# Redesigning an antibody against a Mycobacteroides helix-turn-helix regulator

The target, a helix-turn-helix transcriptional regulator from Mycobacteroides, or possibly one domain of it: MTYSEQSVELSEQSTTYLRPVQVEEQYPVKANHLAQLRHQGRGPRYIKRGRLIAYRASDIEQWLNDGLVEPRPPVVPSTSSRRRKASA

The starting antibody Fv: VH: QVQLVQSGAEVKKPGSSVKVSCKSSGGSISRYIISWVRQAPGQGLDWMGGILPAYDFTAYAQKFQGRVTISADIFSNTAYMELNSLTSEDTAVYFCARRGLGNGINGMDVWGQGTTVTVSS VL: QSALTQPPAVSGTPGQRVTISCSGSDSIIRNYEFNWYQQFPGTAPKLLIYSNNQRPSVVPDRFSGSKSGTSASLAISGLQSEDEAEYYCAAYLALKVPTVFGGGTQLTVL

Folding the sequences together gives this model.
Amino acid sequence: MTYSEQSVELSEQSTTYLRPVQVEEQYPVKANHLAQLRHQGRGPRYIKRGRLIAYRASDIEQWLNDGLVEPRPPVVPSTSSRRRKASA
Amino acid sequence: QVQLVQSGAEVKKPGSSVKVSCKSSGGSISRYIISWVRQAPGQGLDWMGGILPAYDFTAYAQKFQGRVTISADIFSNTAYMELNSLTSEDTAVYFCARRGLGNGINGMDVWGQGTTVTVSS
Amino acid sequence: QSALTQPPAVSGTPGQRVTISCSGSDSIIRNYEFNWYQQFPGTAPKLLIYSNNQRPSVVPDRFSGSKSGTSASLAISGLQSEDEAEYYCAAYLALKVPTVFGGGTQLTVL
């Protein structure tokens, strides 16, 4: 998981945004998934100029954070009534 | 409110390994990047790497690549850093810190108390 | 050797405004978000500034950050004796890009 010199050079030459393949390199999300989300009108904020698609790192991070679902503890009274009776 | 509590000081021999724990209380680690930063005596801060626990997604500084393993257990709300093949140059205080995602505070706003690791024969 | 350069020491008298600089390549200054940390001897660093110029609510407003095309800066107005500490700049771009810390600046208050 080493940050490549090519990725740094691309950041230096472009805007502060990441192209979809760069997002896939830096975050746990696939470029194809991002494309599907864009087609659906969902997903992280992005900029589009002609065929160019770019994402801010903070918008990717916000989307990842918004998508987290914290497990809830079980409702205690109902779990006690479900216990299987001993059979054998 | 939110605290990161690290495991205690360790004295290690060259060639051995150390594993430092970082337990969060008052908040879940799953919404944060947990970073590891070390500071050798009289020296500055040295970023080692980090983890996004909900996705088990890690990043490492090049100088530690291959020697360091960062992990997390969301159920115990604890992150870990293991450093192998220790030398005297690894003598340092090791900190964990959390960093927010996206619109949150995206600096390291909560730090552990630090774990002193001394490598000597 | 850090990619971010800070002066090793800065001094001031109570009530003065002091500035600590953080310089690096044009690419880092242009593209990275800068944070500032305060560290007292024997303690963990404390976040003073994030996202170049944002201040956590617990940090007094006499601490401010800025970024130009040539450097990032931390300014401390109304200098107080308790501001005597080590100060680090740090730069962040994305998760797998290494976070860069400056070498630190010791602030002395006379």
């Amino acid at each position: 998981m080493t940050y490549s010199e090519q990725s740094v050079e691309l950041s230096e030459q472009s805007t502060t945004y990441l192209r979809p393949v760069q997002v896939e390199e830096q975050y746990p999300v696939k470029a194809n998934h991002l494309a599907q989300l864009r087609h659906q009108g969902r997903g992280p904020r992005y900029i589009k100029r002609g065929r160019l698609i770019a994402y801010r790192a903070s918008d990717i991070e916000q989307w990842l954070n918004d998508g987290l679902v914290e497990p809830r503890p079980p409702v205690v009274p109902s779990t006690s009534s479900r216990r299987r009776k001993a059979s054998a | 409110q939110v605290q990161l509590v690290q495991s205690g000081a360790e004295v290690k021999k060259p060639g051995s390994s150390v594993k430092v724990s970082c337990k969060s209380s008052g908040g879940s680690i799953s919404r944060y990047i947990i970073s590891w930063v070390r500071q050798a005596p009289g020296q500055g801060l040295d970023w080692m790497g980090g983890i996004l626990p909900a996705y088990d997604f890690t990043a490492y500084a090049q100088k530690f690549q291959g020697r360091v393993t960062i992990s997390a257990d969301i159920f115990s709300n604890t992150a870990y850093m293991e450093l192998n093949s220790l030398t005297s140059e690894d003598t340092a205080v090791y900190f964990c810190a959390r960093r927010g995602l996206g619109n949150g505070i995206n600096g390291m706003d909560v730090w552990g108390q630090g774990t002193t690791v001394t490598v000597s024969s | 050797q850090s990619a971010l350069t800070q002066p090793p020491a800065v001094s001031g008298t109570p009530g003065q405004r002091v500035t600590i600089s953080c310089s690096g390549s044009d690419s880092i200054i242009r593209n990275y978000e800068f944070n500032w940390y305060q560290q007292f001897p024997g303690t963990a660093p404390k976040l003073l500034i994030y996202s170049n110029n944002q201040r956590p609510s617990v940090v007094p407003d006499r601490f401010s950050g800025s970024k130009s095309g040539t450097s990032a800066s931390l300014a401390i107005s109304g200098l107080q004796s308790e501001d005597e500490a080590e100060y680090y700049c740090a730069a962040y771009l994305a998760l797998k890009v290494p976070t860069v810390f400056g070498g630190g600046t010791q602030l002395t208050v006379l």

The antibody covers a target helix bearing Glu61, Gln62, Leu64 and Asn65, the loop residues Leu68 and Glu70 beyond it, and the stretch from Gln26 to Pro28. Antibody residues are marked HC (heavy chain) or LC (light chain), and unmarked residues are the target's. Numbering is sequential along each chain.

Every structure and binding outcome here is a computer prediction, with no laboratory measurement behind it. Each variant is built on, and compared with, the best design so far, called the incumbent.

## LC Pro98 to Ser

Q: LC Pro98, in CDR-L3, has no lasting contact with the target. What happens when it becomes Ser?

A: The variant scores far below the incumbent and cannot be placed reliably on the target. Direct contacts don't explain this, but proline's rigid ring may hold the loop in shape.

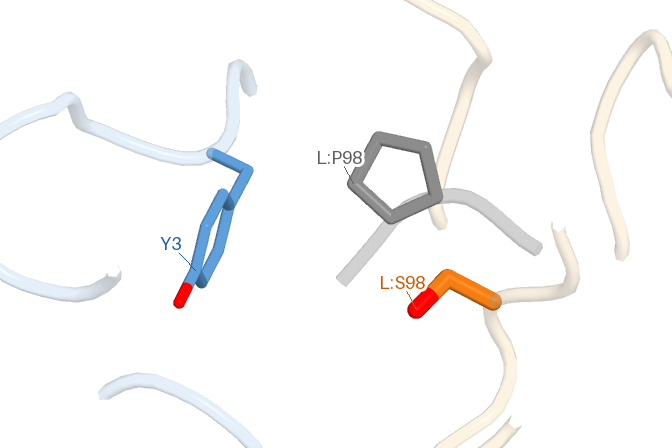
LC Pro98 to Ser near Tyr3, with the old side chain gray, the new one orange and target residues blue. The close-ups each come from a single predicted structure, whose polar contacts are dashed; the text goes by what most predictions agree on, which may be fewer bonds.

## HC Leu52 to Arg, HC Phe57 to Ile

Q: In CDR-H2, HC Leu52 rests against Pro28, and HC Phe57 against Gln26, Tyr27 and Pro28. How do Arg and Ile, respectively, fare?

A: Predicted binding is weaker, and the pose is uncertain. Adding charge or removing a ring could each spoil this largely nonpolar patch.

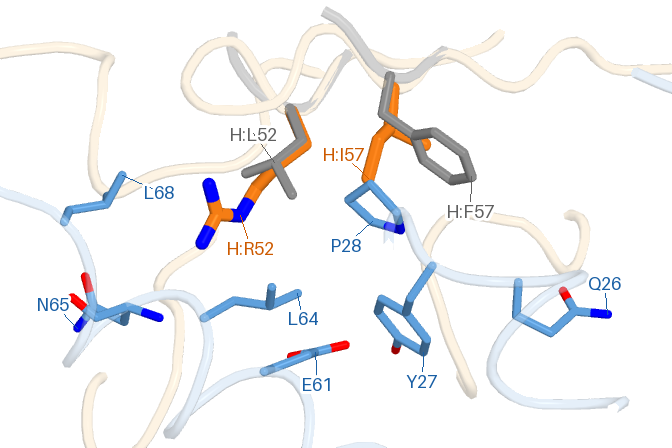
HC Leu52 to Arg and HC Phe57 to Ile, with Gln26, Tyr27 and Pro28.

## HC Gly102 to Gln

Q: The backbone of HC Gly102, in CDR-H3, hydrogen-bonds to Glu61. What does Gln do here?

A: It scores about level, so the incumbent stays. The pose shifts, and the Gln only grazes Gln62 and Asn65. A new backbone-to-backbone hydrogen bond between HC Leu101 and Gln62 may offset the lost one.

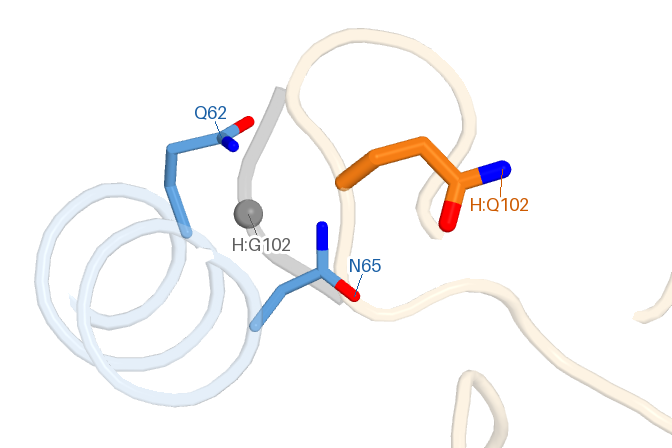
HC Gly102 to Gln, with Gln62 and Asn65.

## HC Gly102 to Gln, LC Arg30 to Lys, LC Asn31 to Tyr

Q: In CDR-L1, LC Arg30 brushes Ser11, Gln13 and Ser14, and LC Asn31 brushes Thr16. What if they become Lys and Tyr, while Gln again replaces HC Gly102?

A: The variant roughly ties and is not kept. The Lys makes no stable contact, and the Tyr skims Ser14 to Thr16, suggesting that this edge contributes little. HC Leu101 again bonds to Gln62, while HC Arg31 loses its hydrogen bond to the Leu68 backbone.

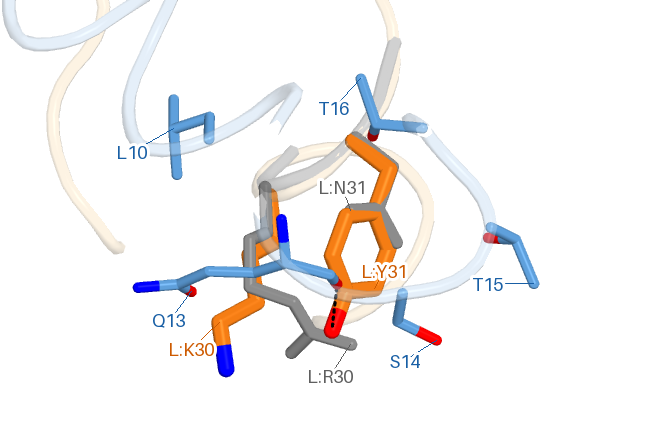
LC Arg30 to Lys and LC Asn31 to Tyr, with Gln13 through Thr16.

## LC Tyr92 to Gln, LC Lys96 to Pro

Q: In CDR-L3, LC Tyr92 hydrogen-bonds to Glu61, and LC Lys96 lies against Gln26. What follows from Gln and Pro in their places?

A: The variant is predicted to bind much more weakly, with no dependable pose. Proline may distort the loop, or Gln may fall short of Glu61, but their effects cannot be separated.

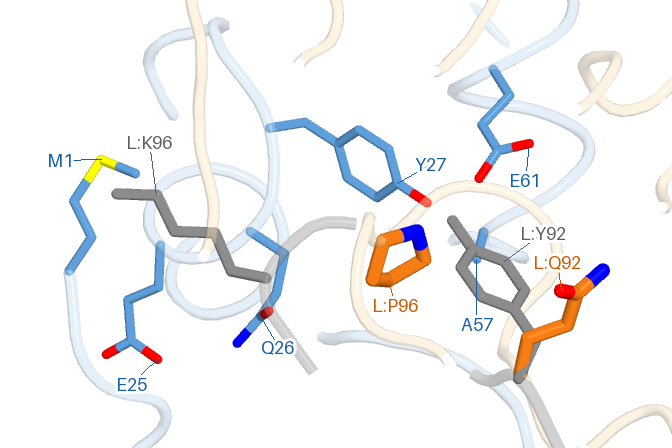
LC Tyr92 to Gln and LC Lys96 to Pro, with Gln26, Tyr27 and Glu61.

## HC Ser28 to Leu

Q: HC Ser28, in CDR-H1, makes only glancing contact with Glu70. How does Leu compare?

A: It scores below the incumbent, and its placement is unclear. So faint a contact explains little, though a bulky, greasy side chain may suit this polar rim poorly.

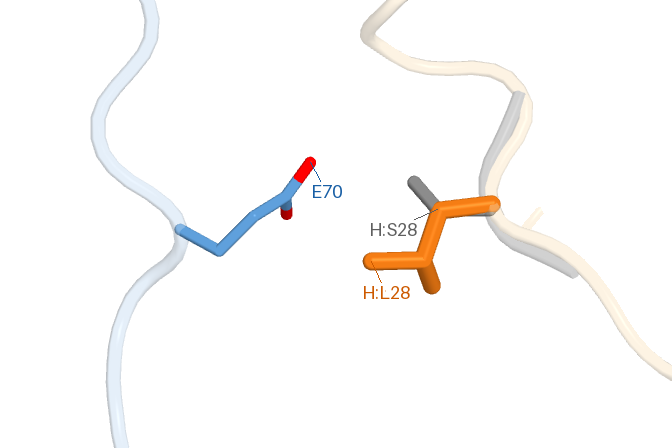
HC Ser28 to Leu, with Glu70.

## HC Arg31 to Leu

Q: HC Arg31, in CDR-H1, forms a salt bridge with Glu70, lies against Leu68, and hydrogen-bonds to Asn65 and the backbones of Asn65 and Leu68. What is the effect of Leu?

A: Weaker binding is predicted, and no trustworthy pose emerges. Leucine could still pack, but it lacks the charge and hydrogen-bond donors that probably anchor this end.

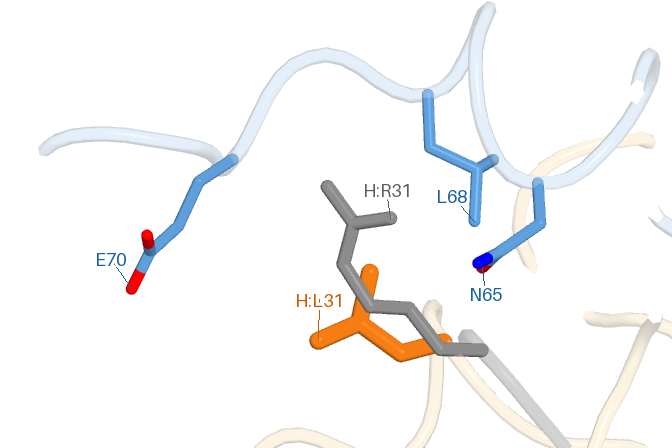
HC Arg31 to Leu, with Asn65, Leu68 and Glu70.

## HC Ser28 to Gly, HC Asn103 to Arg

Q: HC Ser28 grazes Glu70, while HC Asn103, in CDR-H3, touches Gln62 and hydrogen-bonds to it through side chain and backbone. What do Gly and Arg, respectively, bring?

A: The pair is predicted to bind more tightly and becomes the incumbent. The Gly has no regular target contact. The Arg keeps the backbone bond, lies along Ser58 and Gln62, and forms a salt bridge with Asp59, despite the like charge of nearby Arg45.

HC Arg31 also gains packing on Asn65, and HC Leu101 gains packing on Leu64 and a backbone hydrogen bond to Asn65. The salt bridge plausibly helps, though neither change is tested alone.

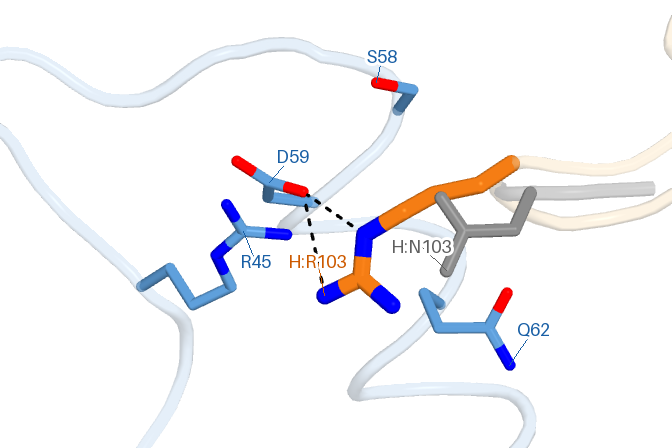
HC Asn103 to Arg, with Arg45, Ser58, Asp59 and Gln62.

## LC Val97 to Thr

Q: LC Val97, in CDR-L3, hydrogen-bonds to Gln26 through its backbone. Does the similarly shaped Thr make a difference?

A: It scores above the incumbent and is carried forward. The backbone bond remains, and the new hydroxyl also bonds to Gln26, probably helping by adding a polar partner without extra bulk.

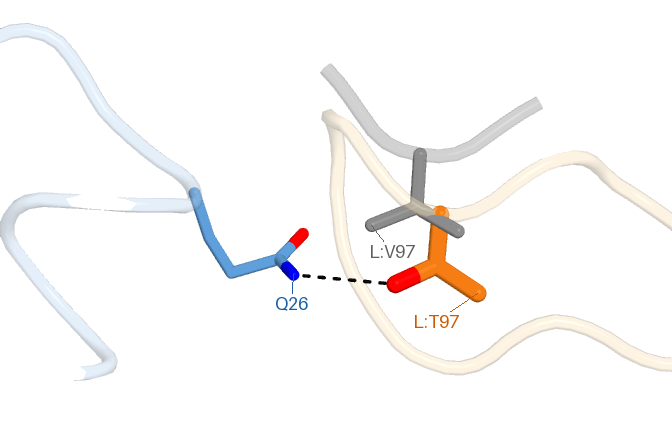
LC Val97 to Thr, with Gln26.

## LC Thr97 to Gly

Q: LC Thr97 now holds Gln26 by both backbone and side chain. What about Gly?

A: This variant falls below the incumbent. Only the backbone bond survives, and HC Leu52 loses its packing on Pro28. Both Val and Gly trail Thr, which points to the hydroxyl.

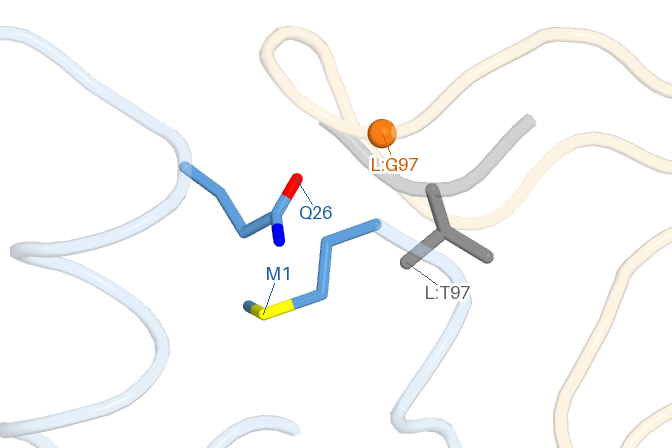
LC Thr97 to Gly, with Met1 and Gln26.

## LC Tyr92 to Arg

Q: LC Tyr92 hydrogen-bonds to the acidic Glu61. How does Arg do in its place?

A: Predicted binding is about unchanged, and Tyr stays. Despite their opposite charges, the Arg hardly reaches Glu61, so the tyrosine's bond appears dispensable.

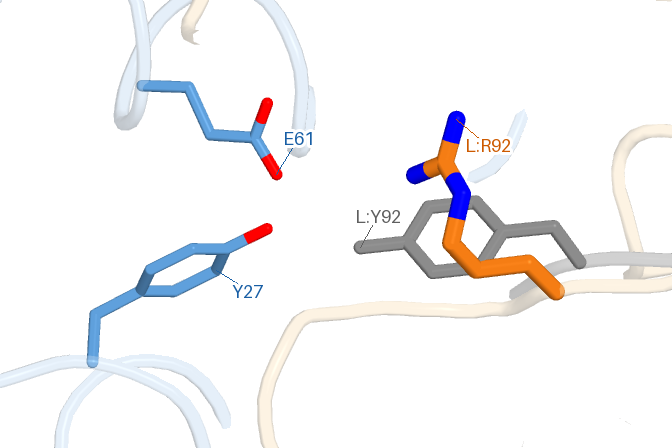
LC Tyr92 to Arg, with Tyr27 and Glu61.

## HC Leu101 to Phe, HC Gly102 to Phe, LC Lys96 to Arg

Q: HC Leu101 nestles against Glu61, Leu64 and Asn65, with a backbone bond to Asn65, and the HC Gly102 backbone bonds to Glu61. LC Lys96 touches Gln26 and bonds to it through its backbone. What if both HC residues become Phe and the Lys becomes Arg?

A: The score drops far below the incumbent's, and the pose is unresolved. Adjacent rings may crowd the helix, although no single change can be blamed.

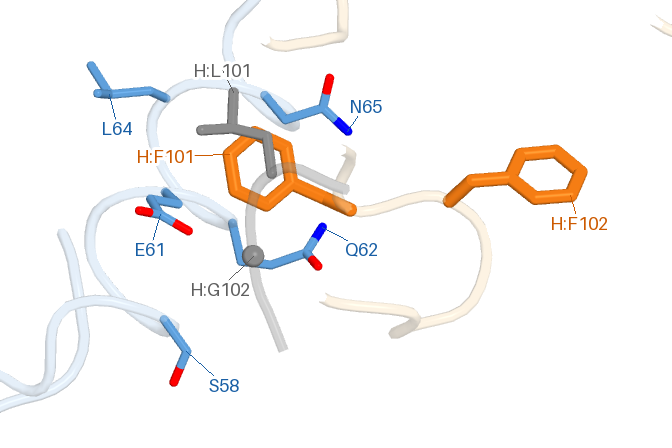
HC Leu101 to Phe and HC Gly102 to Phe, with Glu61, Gln62, Leu64 and Asn65.

## HC Tyr55 to Gly, LC Asn31 to Tyr

Q: HC Tyr55, in CDR-H2, contacts Pro28, Leu64 and Leu68 and hydrogen-bonds to the Leu64 backbone. LC Asn31 now touches Val8, with a backbone bond to Thr16. How do Gly and Tyr, respectively, compare?

A: Together they are predicted to bind more weakly. The Gly no longer engages the target, while the new Tyr keeps the Thr16 bond but not the Val8 packing. Uncovering the nonpolar patch is the likelier cost, since an earlier variant tolerates LC Tyr31.

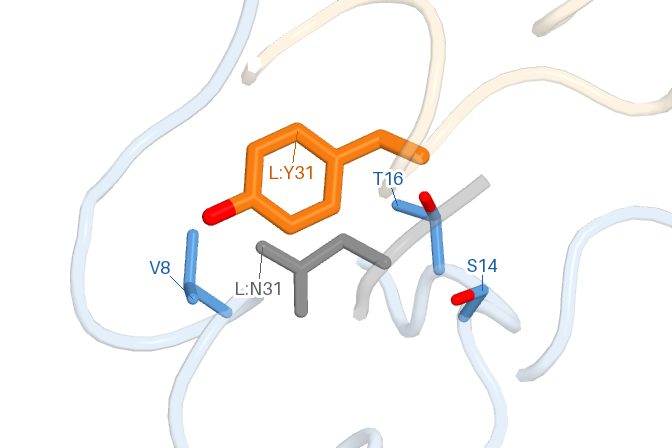
LC Asn31 to Tyr, with Val8, Ser14 and Thr16.

## HC Gly100 to Ser

Q: HC Gly100, in CDR-H3, lightly brushes Glu61. What comes of Ser?

A: The two score about alike, and Gly is retained. The Ser contact is just as faint, so its hydroxyl seems to add nothing.

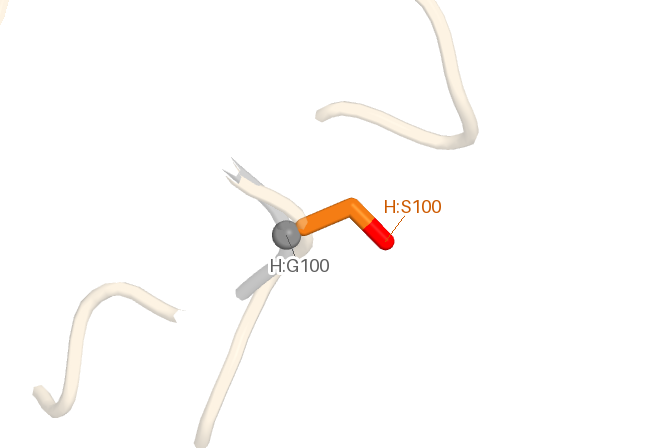
HC Gly100 to Ser, with no target residue near enough to draw.

## LC Asn31 to Asp, LC Tyr92 to Arg, LC Leu95 to Phe

Q: LC Asn31 contacts Val8 and Thr16, LC Tyr92 bonds to Glu61, and LC Leu95, in CDR-L3, leans on Tyr27. What happens with Asp, Arg and Phe, in that order?

A: Tighter binding is predicted, and this becomes the incumbent. The Asp keeps the backbone bond to Thr16 but loses Val8, and the Arg now forms a salt bridge with Glu61. The Phe lies against Tyr27, its backbone bonding to Gln26 and Tyr27. Since the Arg alone brings no gain, the benefit likely comes from its companions or from the combination.

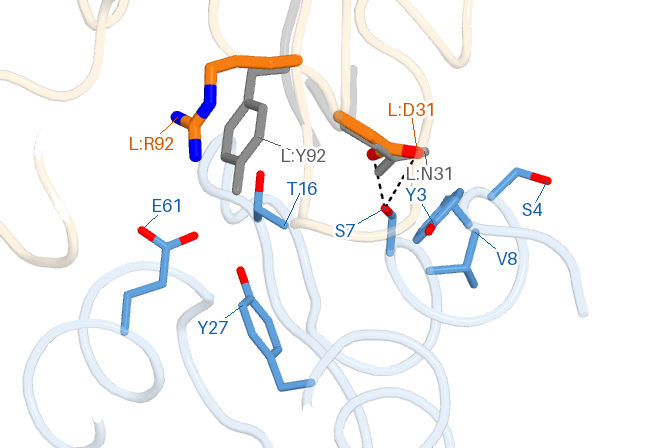
LC Asn31 to Asp and LC Tyr92 to Arg, with Val8, Thr16, Tyr27 and Glu61.

## HC Phe57 to Tyr

Q: HC Phe57 covers Gln26, Tyr27 and Pro28. Does Tyr's extra hydroxyl matter?

A: The variant scores about the same, and Phe stays. Tyr covers the same residues with no new hydrogen bond, so the ring seems to do the work.

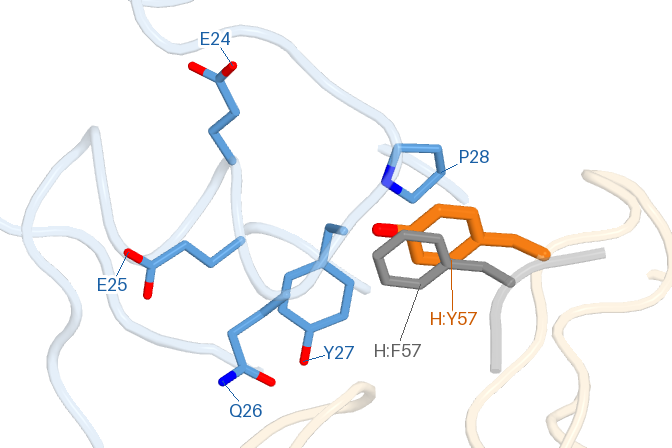
HC Phe57 to Tyr, with Gln26, Tyr27 and Pro28.

## The resulting design

The best design carries HC Gly28 and HC Arg103, together with LC Asp31, LC Arg92, LC Phe95 and LC Thr97. It scores far above the start, with a confidently modelled interface.

Its sequence: VH: QVQLVQSGAEVKKPGSSVKVSCKSSGGGISRYIISWVRQAPGQGLDWMGGILPAYDFTAYAQKFQGRVTISADIFSNTAYMELNSLTSEDTAVYFCARRGLGRGINGMDVWGQGTTVTVSS VL: QSALTQPPAVSGTPGQRVTISCSGSDSIIRDYEFNWYQQFPGTAPKLLIYSNNQRPSVVPDRFSGSKSGTSASLAISGLQSEDEAEYYCAARLAFKTPTVFGGGTQLTVL

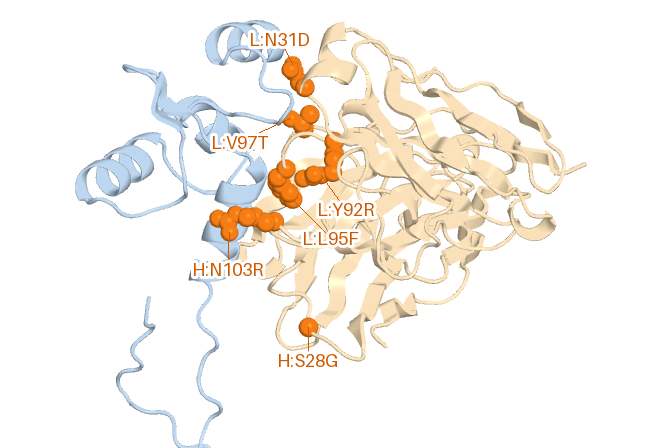
The final complex, with the target pale blue, the antibody pale orange and the changed side chains as orange spheres.

## What this target wants

The predictions favor positive charge facing the target's acids: HC Arg31 at Glu70, HC Arg103 at Asp59, and HC Arg99 at Glu61, joined by LC Arg92, whose benefit appears only in combination, if at all.

They also favor nonpolar cover for Tyr27, Pro28, Leu64 and Leu68, supplied by HC Leu52, HC Tyr55, HC Leu101, LC Phe95 and an aromatic ring at HC position 57. Gln26 suits the backbone hydrogen bonds of CDR-L3 and the small hydroxyl side chain of LC Thr97.

The single changes to avoid are Leu at HC position 28 or 31, Gly at LC position 97, and Ser in place of LC Pro98, which matters despite making no steady contact. With less certainty, because they come from combined changes, the predictions also discourage charging or stripping the CDR-H2 patch, putting rings at both HC positions 101 and 102, and placing Pro at LC position 96.